# Side-chain replacements in a minibinder against segregation and condensation protein B

The target was segregation and condensation protein B from Peptoniphilaceae, possibly a single domain of it: MDNEKIKSIIEGILFAWADPVNITDLSKVLEVSPNKIRELILAMQDDYEQEERGLRILQVNESFQLSTKPENYDYISEFVSTKNKKNLSNASLETLSIIAYKQPVTKIEVEEIRGVKCDSSIRALIELGLIEITGQLNKIGRPNIYETTEEFLKKFGLKSIDDLPAIEDENQLKINFLEEQ

The starting design was a 72-residue minibinder: EDEDEDEEDYENMTPDQKKKKLLVLLAMMLLLSKAEKYLKENGGASPDEAILGADAKKFIKRFYSIYKKIKQ

The predicted pose of the binder on its target:
């Protein structure tokens, strides 16, 4: 199998696979040495950089991934935004932010912070897959407990809920989020 | 009913109401800013990631305007 065919297959694999692809896995599939695979991928990476292409090859440790170029981010995000007509409302974002920082939390607790009813906001966030019911309190009414989902982490670029930005309060203006643990 | 229109009377808010609203706005802006920075730095390879980035810029701009009005 010649080098151009190997590059063609590698490109197809990188396009089809969402996560970084390890060199050893490529070596096994193609029956080509890891050193040869690395040489070919680095050559492909240079080609993407020199040709004013919209794609690039990112290296993550000993793995590689196709991605878009950072300089095109604003154009790509604007295009995708025009295709998405179901945007988060201000109320939904406010509700989401409260749940993200106060979880596990009930609807009443969210409403106390917002000062208004949040039934529709909670419903919208569940439909988008950003929050979910994770349990119920053992008290009258059995109120639902809400928390963010893995989809929330993915959409906001968080590896874990611990990656949420800290809310700093200049004059103890923290919304009691950190104190009510 | 959608609760999007609850920010219209900022001038008549009590100091306590202003404090709570400012903290919620700051939390929303911080969360959205984190998402946008992550997506911009990592290329935004998937359509779902790019969608949030576009919405984040729009919402941060809007929320910052409201934040400044209340802070005055």
């Amino acid at each position: 199998m010649d080098n151009e065919k190997i590059k063609s297959i590698i490109e197809g694999i990188l396009f089809a696979w969402a996560d970084p692809v390890n060199i050893t896995d490529l070596s096994k599939v193609l029956e080509v040495s890891p050193n040869k695979i690395r040489e070919l991928i680095l050559a492909m990476q240079d080609d993407y950089e020199q040709e004013e292409r919209g794609l690039r090859i990112l290296q993550v440790n000993e793995s590689f991934q196709l991605s878009t170029k950072p300089e095109n981010y604003d154009y790509i995000s604007e295009f995708v935004s025009t295709k998405n007509k179901k945007n988060l409302s201000n109320a939904s974002l406010e509700t989401l932010s409260i749940i993200a920082y106060k979880q596990p939390v009930t609807k009443i607790e969210v409403e106390e912070i917002r000062g208004v009813k949040c039934d529709s906001s909670i419903r919208a966030l569940i439909e988008l897959g950003l929050i979910e019911i994770t349990g119920q309190l053992n008290k009258i009414g059995r109120p639902n407990i809400y928390e963010t989902t893995e989809e929330f982490l993915k959409k906001f670029g968080l590896k874990s809920i611990d990656d949420l930005p800290a809310i700093e309060d200049e004059n103890q203006l923290k919304i009691n989020f950190l104190e009510e643990q | 009913e959608d609760e999007d229109e609850d920010e219209e009377d900022y001038e008549n808010m009590t100091p306590d109401q202003k404090k709570k609203k400012l903290l919620v706005l700051l939390a929303m802006m911080l969360l959205l800013s984190k998402a946008e920075k992550y997506l911009k730095e990592n290329g935004g390879a998937s359509p779902d990631e790019a969608i949030l980035g576009a919405d984040a810029k729009k919402f941060i701009k809007r929320f910052y305007s409201i934040y400044k009005k209340i802070k005055q």

All structures and effects on binding described here were computed, and none was measured in a laboratory.

The binder had an acidic N-terminal tail and two helices joined by a loop. Along helix 1, V24 lay against target E94, M28 and L32 against target L93, and L31 and A35 against target F156, while K21 formed a salt bridge with target E94. Helix 2 rested on target V80, S81, N90 and L93. Each mutant was built from, and compared with, the best design so far, called the template.

## 1. L23R

Engineered into the starting design, L23R preserved predicted binding. In helix 1, leucine had rested on target L173, whereas arginine only grazed target I167. New contacts elsewhere, including binder S33 against target F177, may have offset the loss. The replacement was not kept.

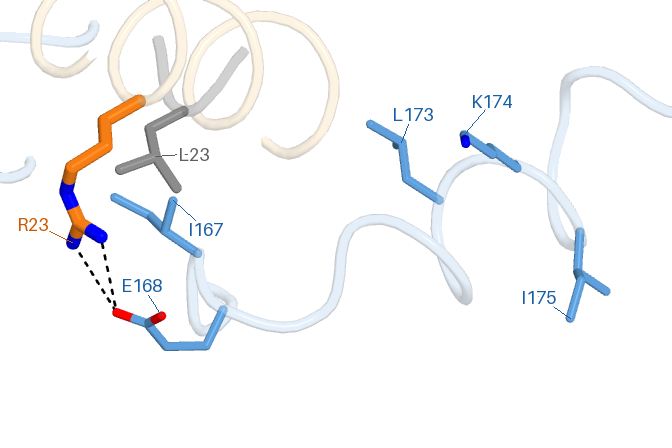
L23R, with the old side chain in gray, the new one in orange, and target residues including I167 and L173 in blue. In every panel, a dashed line is a polar contact in that particular model; the text counts only contacts that most of the models share.

## 2. E1D

As far as predicted binding went, E1D was beneficial. Neither acid at the tip of the tail held a steady contact with the target. Binder I51 gained packing against target K86, but the contacts did not clearly explain the improvement. This mutant became the template.

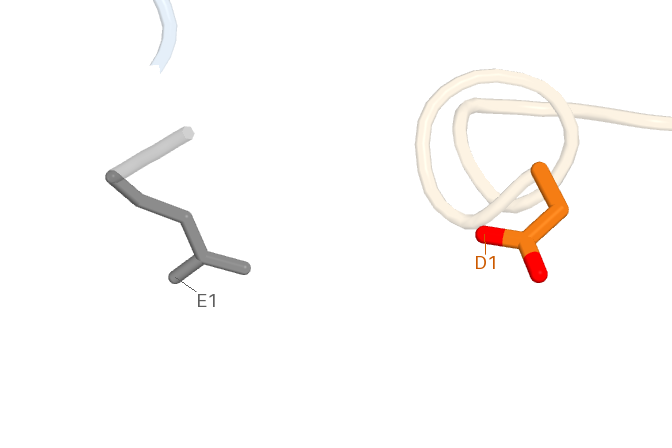
E1D, with the old binder laid onto the new pose and no target residue near enough to draw.

## 3. L26Q

On this prediction, L26Q made binding no different. Leucine in helix 1 had only brushed target I167 and L173, and glutamine settled against both. Neither this closer fit nor a new salt bridge from binder D48 to target K155 brought an advantage, so the template stood.

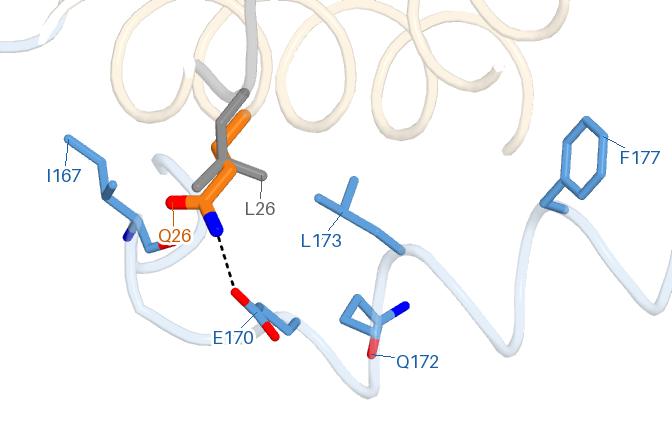
L26Q beside target I167, E170 and L173.

## 4. V24R and K71E

Introduced together, V24R and K71E greatly loosened predicted binding. V24 in helix 1 had nestled against target E94 and I98, while K71 in helix 2 had no stable partner. The mutant could not be placed reliably and was dropped. Arginine may have been too large for the valine's site, although neither replacement was tested alone.

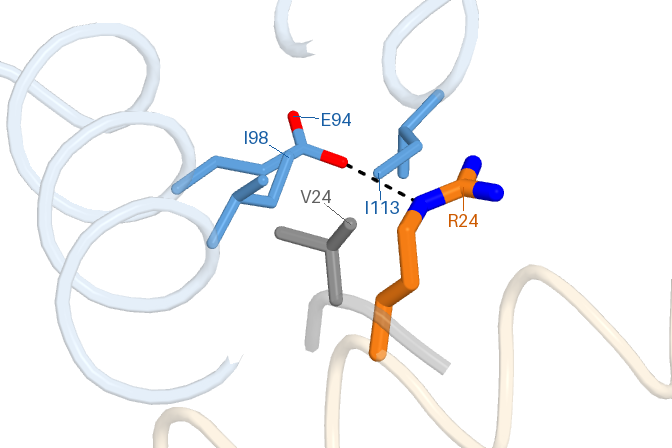
V24R among target E94, I98 and I113.

## 5. E3P and D4N

For modelled binding, the pair E3P and D4N was neutral. In the template's tail, E3 had formed a salt bridge with target K86 and leaned on target N90, which D4 skimmed. Neither new residue engaged the target, suggesting that these contacts were dispensable. The template was unchanged.

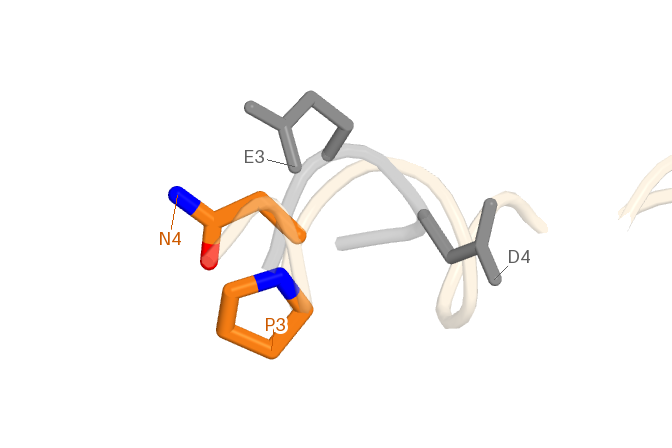
E3P and D4N, with the old binder overlaid on the new pose and no target residue within drawing range.

## 6. D55N

D55N was predicted to leave binding about the same. Aspartate in helix 2 had lightly touched the target loop from K86 to L88. Asparagine hydrogen-bonded to target N87, but binder I51 lost its packing against target K86, perhaps an even trade. The replacement was not carried forward.

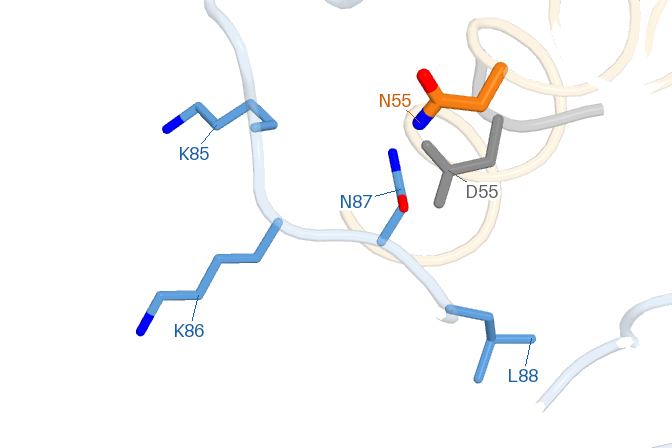
D55N next to target K85, K86, N87 and L88.

## 7. K68H

Built into the template, K68H maintained predicted binding. Neither lysine nor histidine at this helix 2 position made lasting contact with the target, which probably explained the indifference. The template kept its lysine.

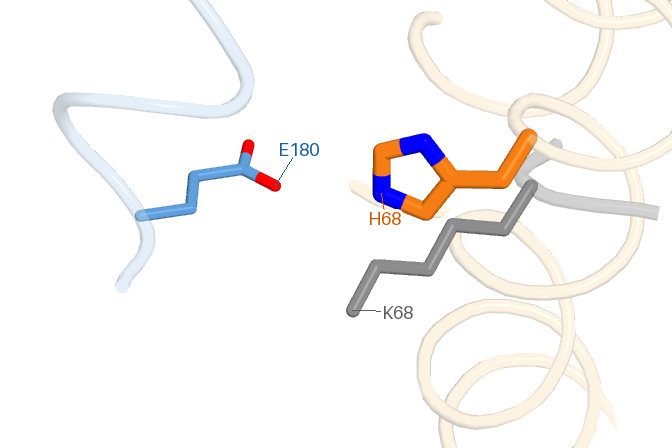
K68H near target E180.

## 8. V24H

In terms of computed binding, V24H was detrimental. Valine's packing against target E94 and I98 gave way to glancing contacts with target residues including S97, Y101 and I113. The binder shifted, and its L30 came off target I167. As the earlier arginine mutant also suggested, this site seemed to suit a compact, nonpolar side chain. Valine stayed.

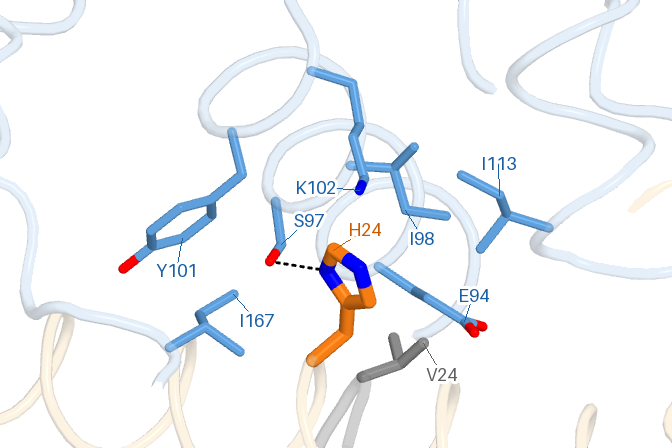
V24H with target E94, S97, I98, Y101 and I113.

## 9. E3D and Y64F

On this prediction, E3D with Y64F left binding much as it was. The shorter acid in the tail lost the salt bridge to target K86. In helix 2, phenylalanine lay against target F177 as tyrosine had, so that contact apparently did not need the hydroxyl. Neither replacement was kept.

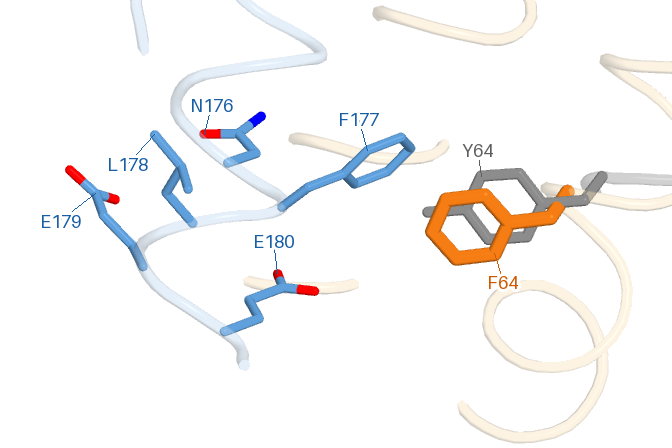
Y64F alongside target N176, F177 and L178.

## 10. F59R

Engineered into the template, F59R greatly tightened predicted binding. Although F59 in helix 2 had touched target L93 in the starting design, it had no steady partner in this template. Arginine hydrogen-bonded to target N90 and to the backbone of target L88. The pose shifted, bringing binder K34 and Y38 against target F156.

A loop often leaves backbone carbonyls free, and arginine's long reach and hydrogen-bond donors probably suited this stretch of the target. The mutant became the template.

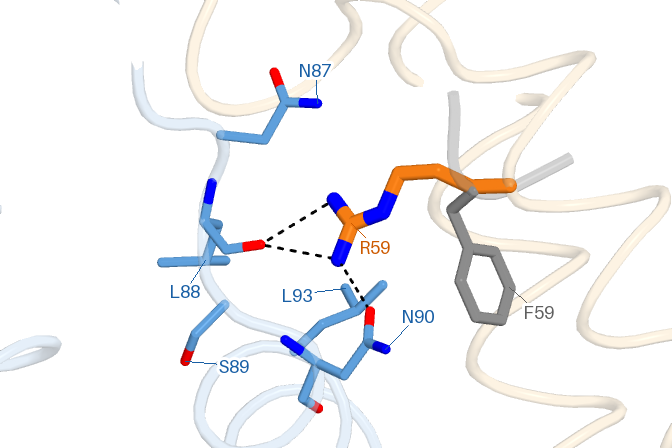
F59R facing target L88, S89, N90 and L93.

## 11. R59Y

As far as predicted binding went, R59Y was highly detrimental. Tyrosine still hydrogen-bonded to the backbone of target L88 and also packed against target L93, but the bond to target N90 vanished. The binder moved, and its K34 and Y38 left target F156. With both aromatic residues faring far worse, arginine's charge or its ability to bridge several acceptors seemed important. The template retained R59.

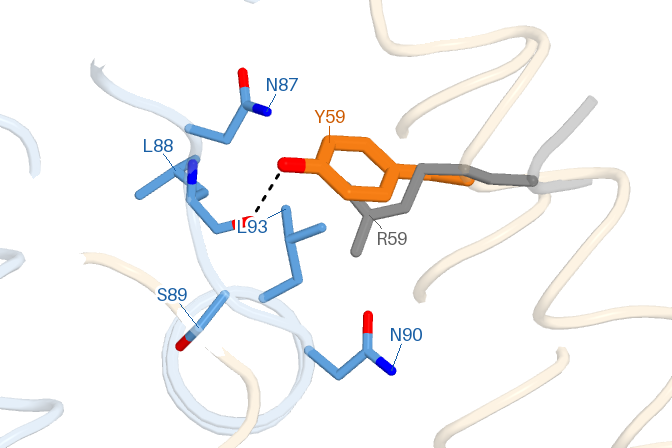
R59Y beside target L88, N90 and L93.

## 12. P47N

P47N was expected to make binding no different. In the binder's connecting loop, proline had made a backbone hydrogen bond to target N84. Asparagine bonded to and rested against the same residue, so the loop kept its partner. The replacement was set aside.

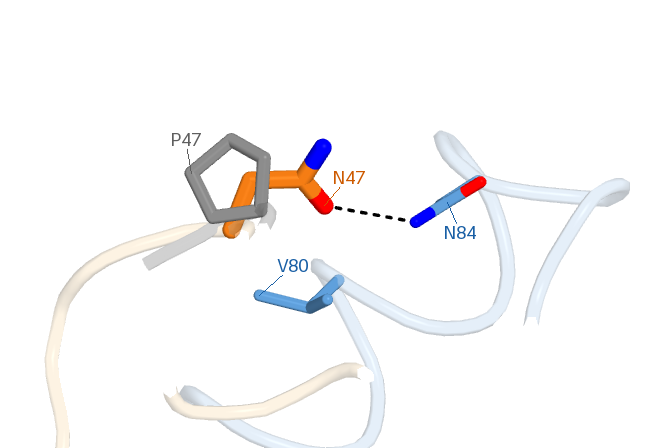
P47N near target V80 and N84.

## 13. G44V and P47R

Added together, G44V and P47R tightened predicted binding. Glycine in the connecting loop had scarcely reached target T68. Valine made backbone hydrogen bonds to target S67 and T68 and packed against target Y73. Binder R47 gave up the bond to target N84 and sat near the like charge of target K85. In the shifted pose, binder L31 regained contact with target F152.

Valine may have steadied a flexible loop while adding nonpolar surface, but its contribution was not isolated. Both replacements entered the template.

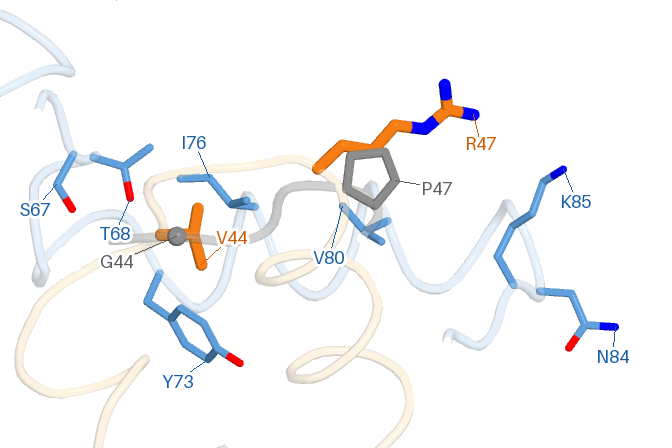
G44V and P47R with target S67, T68, Y73, N84 and K85.

## 14. R47E

For computed binding, R47E was neutral. Glutamate turned the like-charge pairing with target K85 into a salt bridge, which might have been expected to help. Charge pairs between loops are often screened by water, a possible reason why the sign mattered so little. R47 remained.

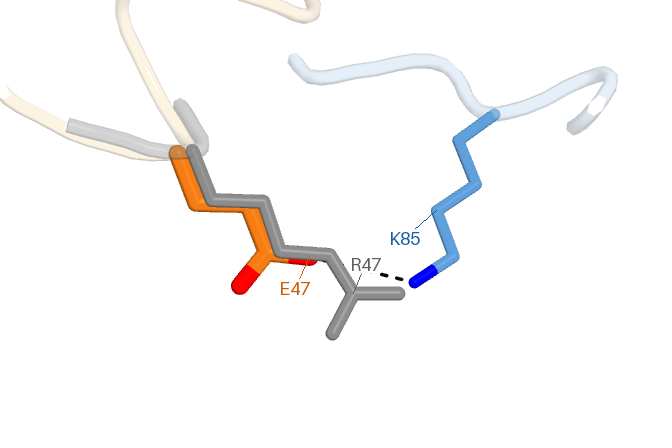
R47E next to target K85.

## 15. A35W

On this prediction, A35W made binding weaker. Alanine in helix 1 had sat against target F156, and tryptophan reached target K155 as well. However, binder L52 lost both its packing against that lysine and its backbone hydrogen bond to target N87. The bulky ring may have crowded its neighbors, outweighing hydrogen bonds gained elsewhere. Alanine was retained.

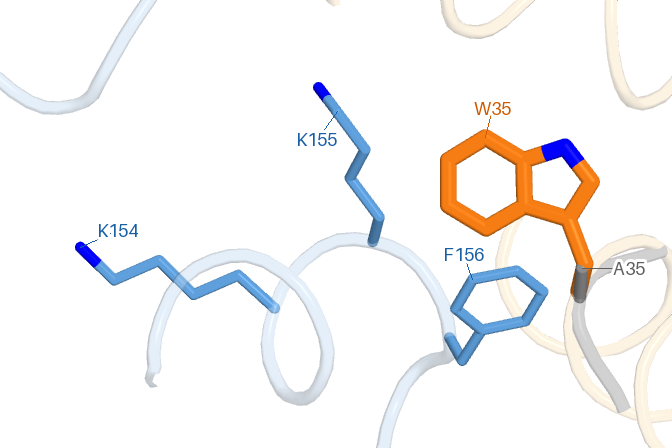
A35W beside target K154, K155 and F156.

## 16. L26F and L31R

Built into the template, L26F and L31R sharply loosened predicted binding. In helix 1, L26 had rested on target L173, and L31 on target F152 and F156. No dependable bound arrangement emerged, and the mutant was discarded. Burying a charge in that aromatic patch was a plausible cause, though a contribution from L26F could not be excluded.

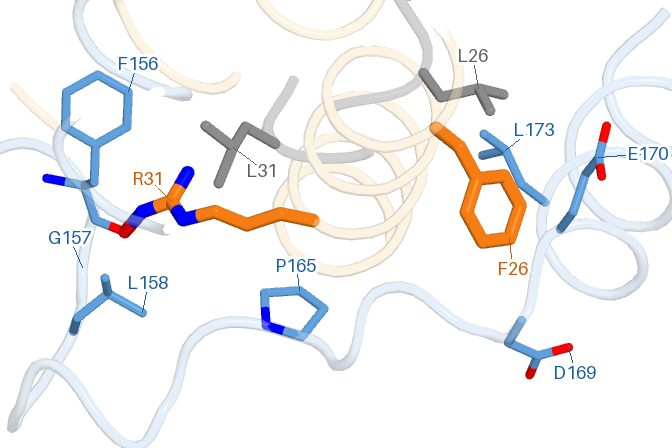
L26F and L31R with target F156, L158, P165 and L173.

## 17. A27L and L52F

As far as modelled binding went, A27L with L52F was neutral. In helix 1, leucine kept alanine's contact with target Y101 and extended to target S97 and I167. In helix 2, phenylalanine lay against target K155 and F156 but lacked the old backbone hydrogen bond to target N87. Gains and losses may have cancelled, and neither replacement was kept.

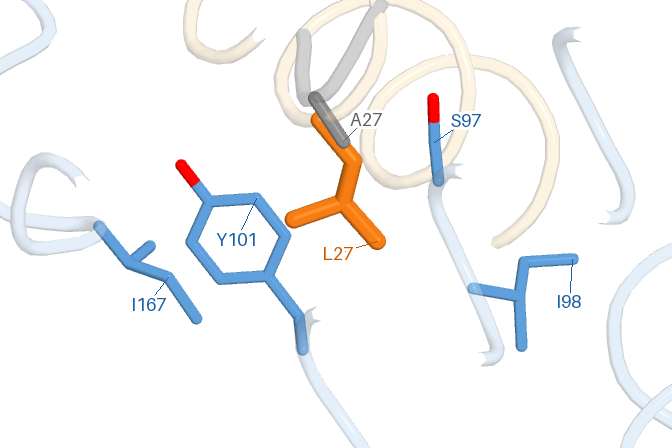
A27L among target S97, I98, Y101 and I167.

## The final design

The best design overall was mutant 13: DDEDEDEEDYENMTPDQKKKKLLVLLAMMLLLSKAEKYLKENGVASRDEAILGADAKKRIKRFYSIYKKIKQ

It carried E1D, G44V, P47R and F59R. Its predicted binding was far better than that of the starting design, and its interface was modelled with confidence.

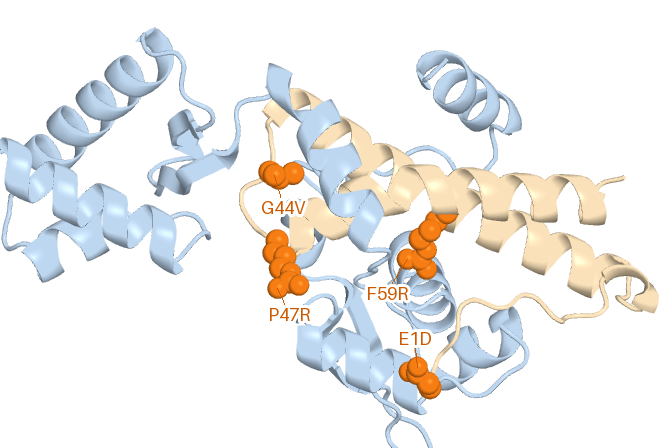
The final complex, with the target in pale blue, the binder in pale orange, and side chains that differ from the start as orange spheres.

## What this target wants from a binder

The predictions favored a nonpolar face on helix 1, with V24 against target E94 and I98, M28 and L32 against target L93, L31 against target F152 and F156, and a small A35 beside it. On helix 2, they strongly favored arginine at position 59, hydrogen-bonding to target N90 and the backbone of target L88 and S89. In the connecting loop, they favored V44, tested together with R47, lying along target S67, T68 and Y73. Aspartate was preferred at binder position 1 for no evident structural reason.

Binder positions 23, 47, 55 and 68 tolerated the replacements tried, and an extra hydrogen bond or salt bridge did not by itself ensure better predicted binding. The predictions argued against bulky side chains at binder positions 24 and 35, aromatic residues in place of R59 and, less certainly, a charge at position 31.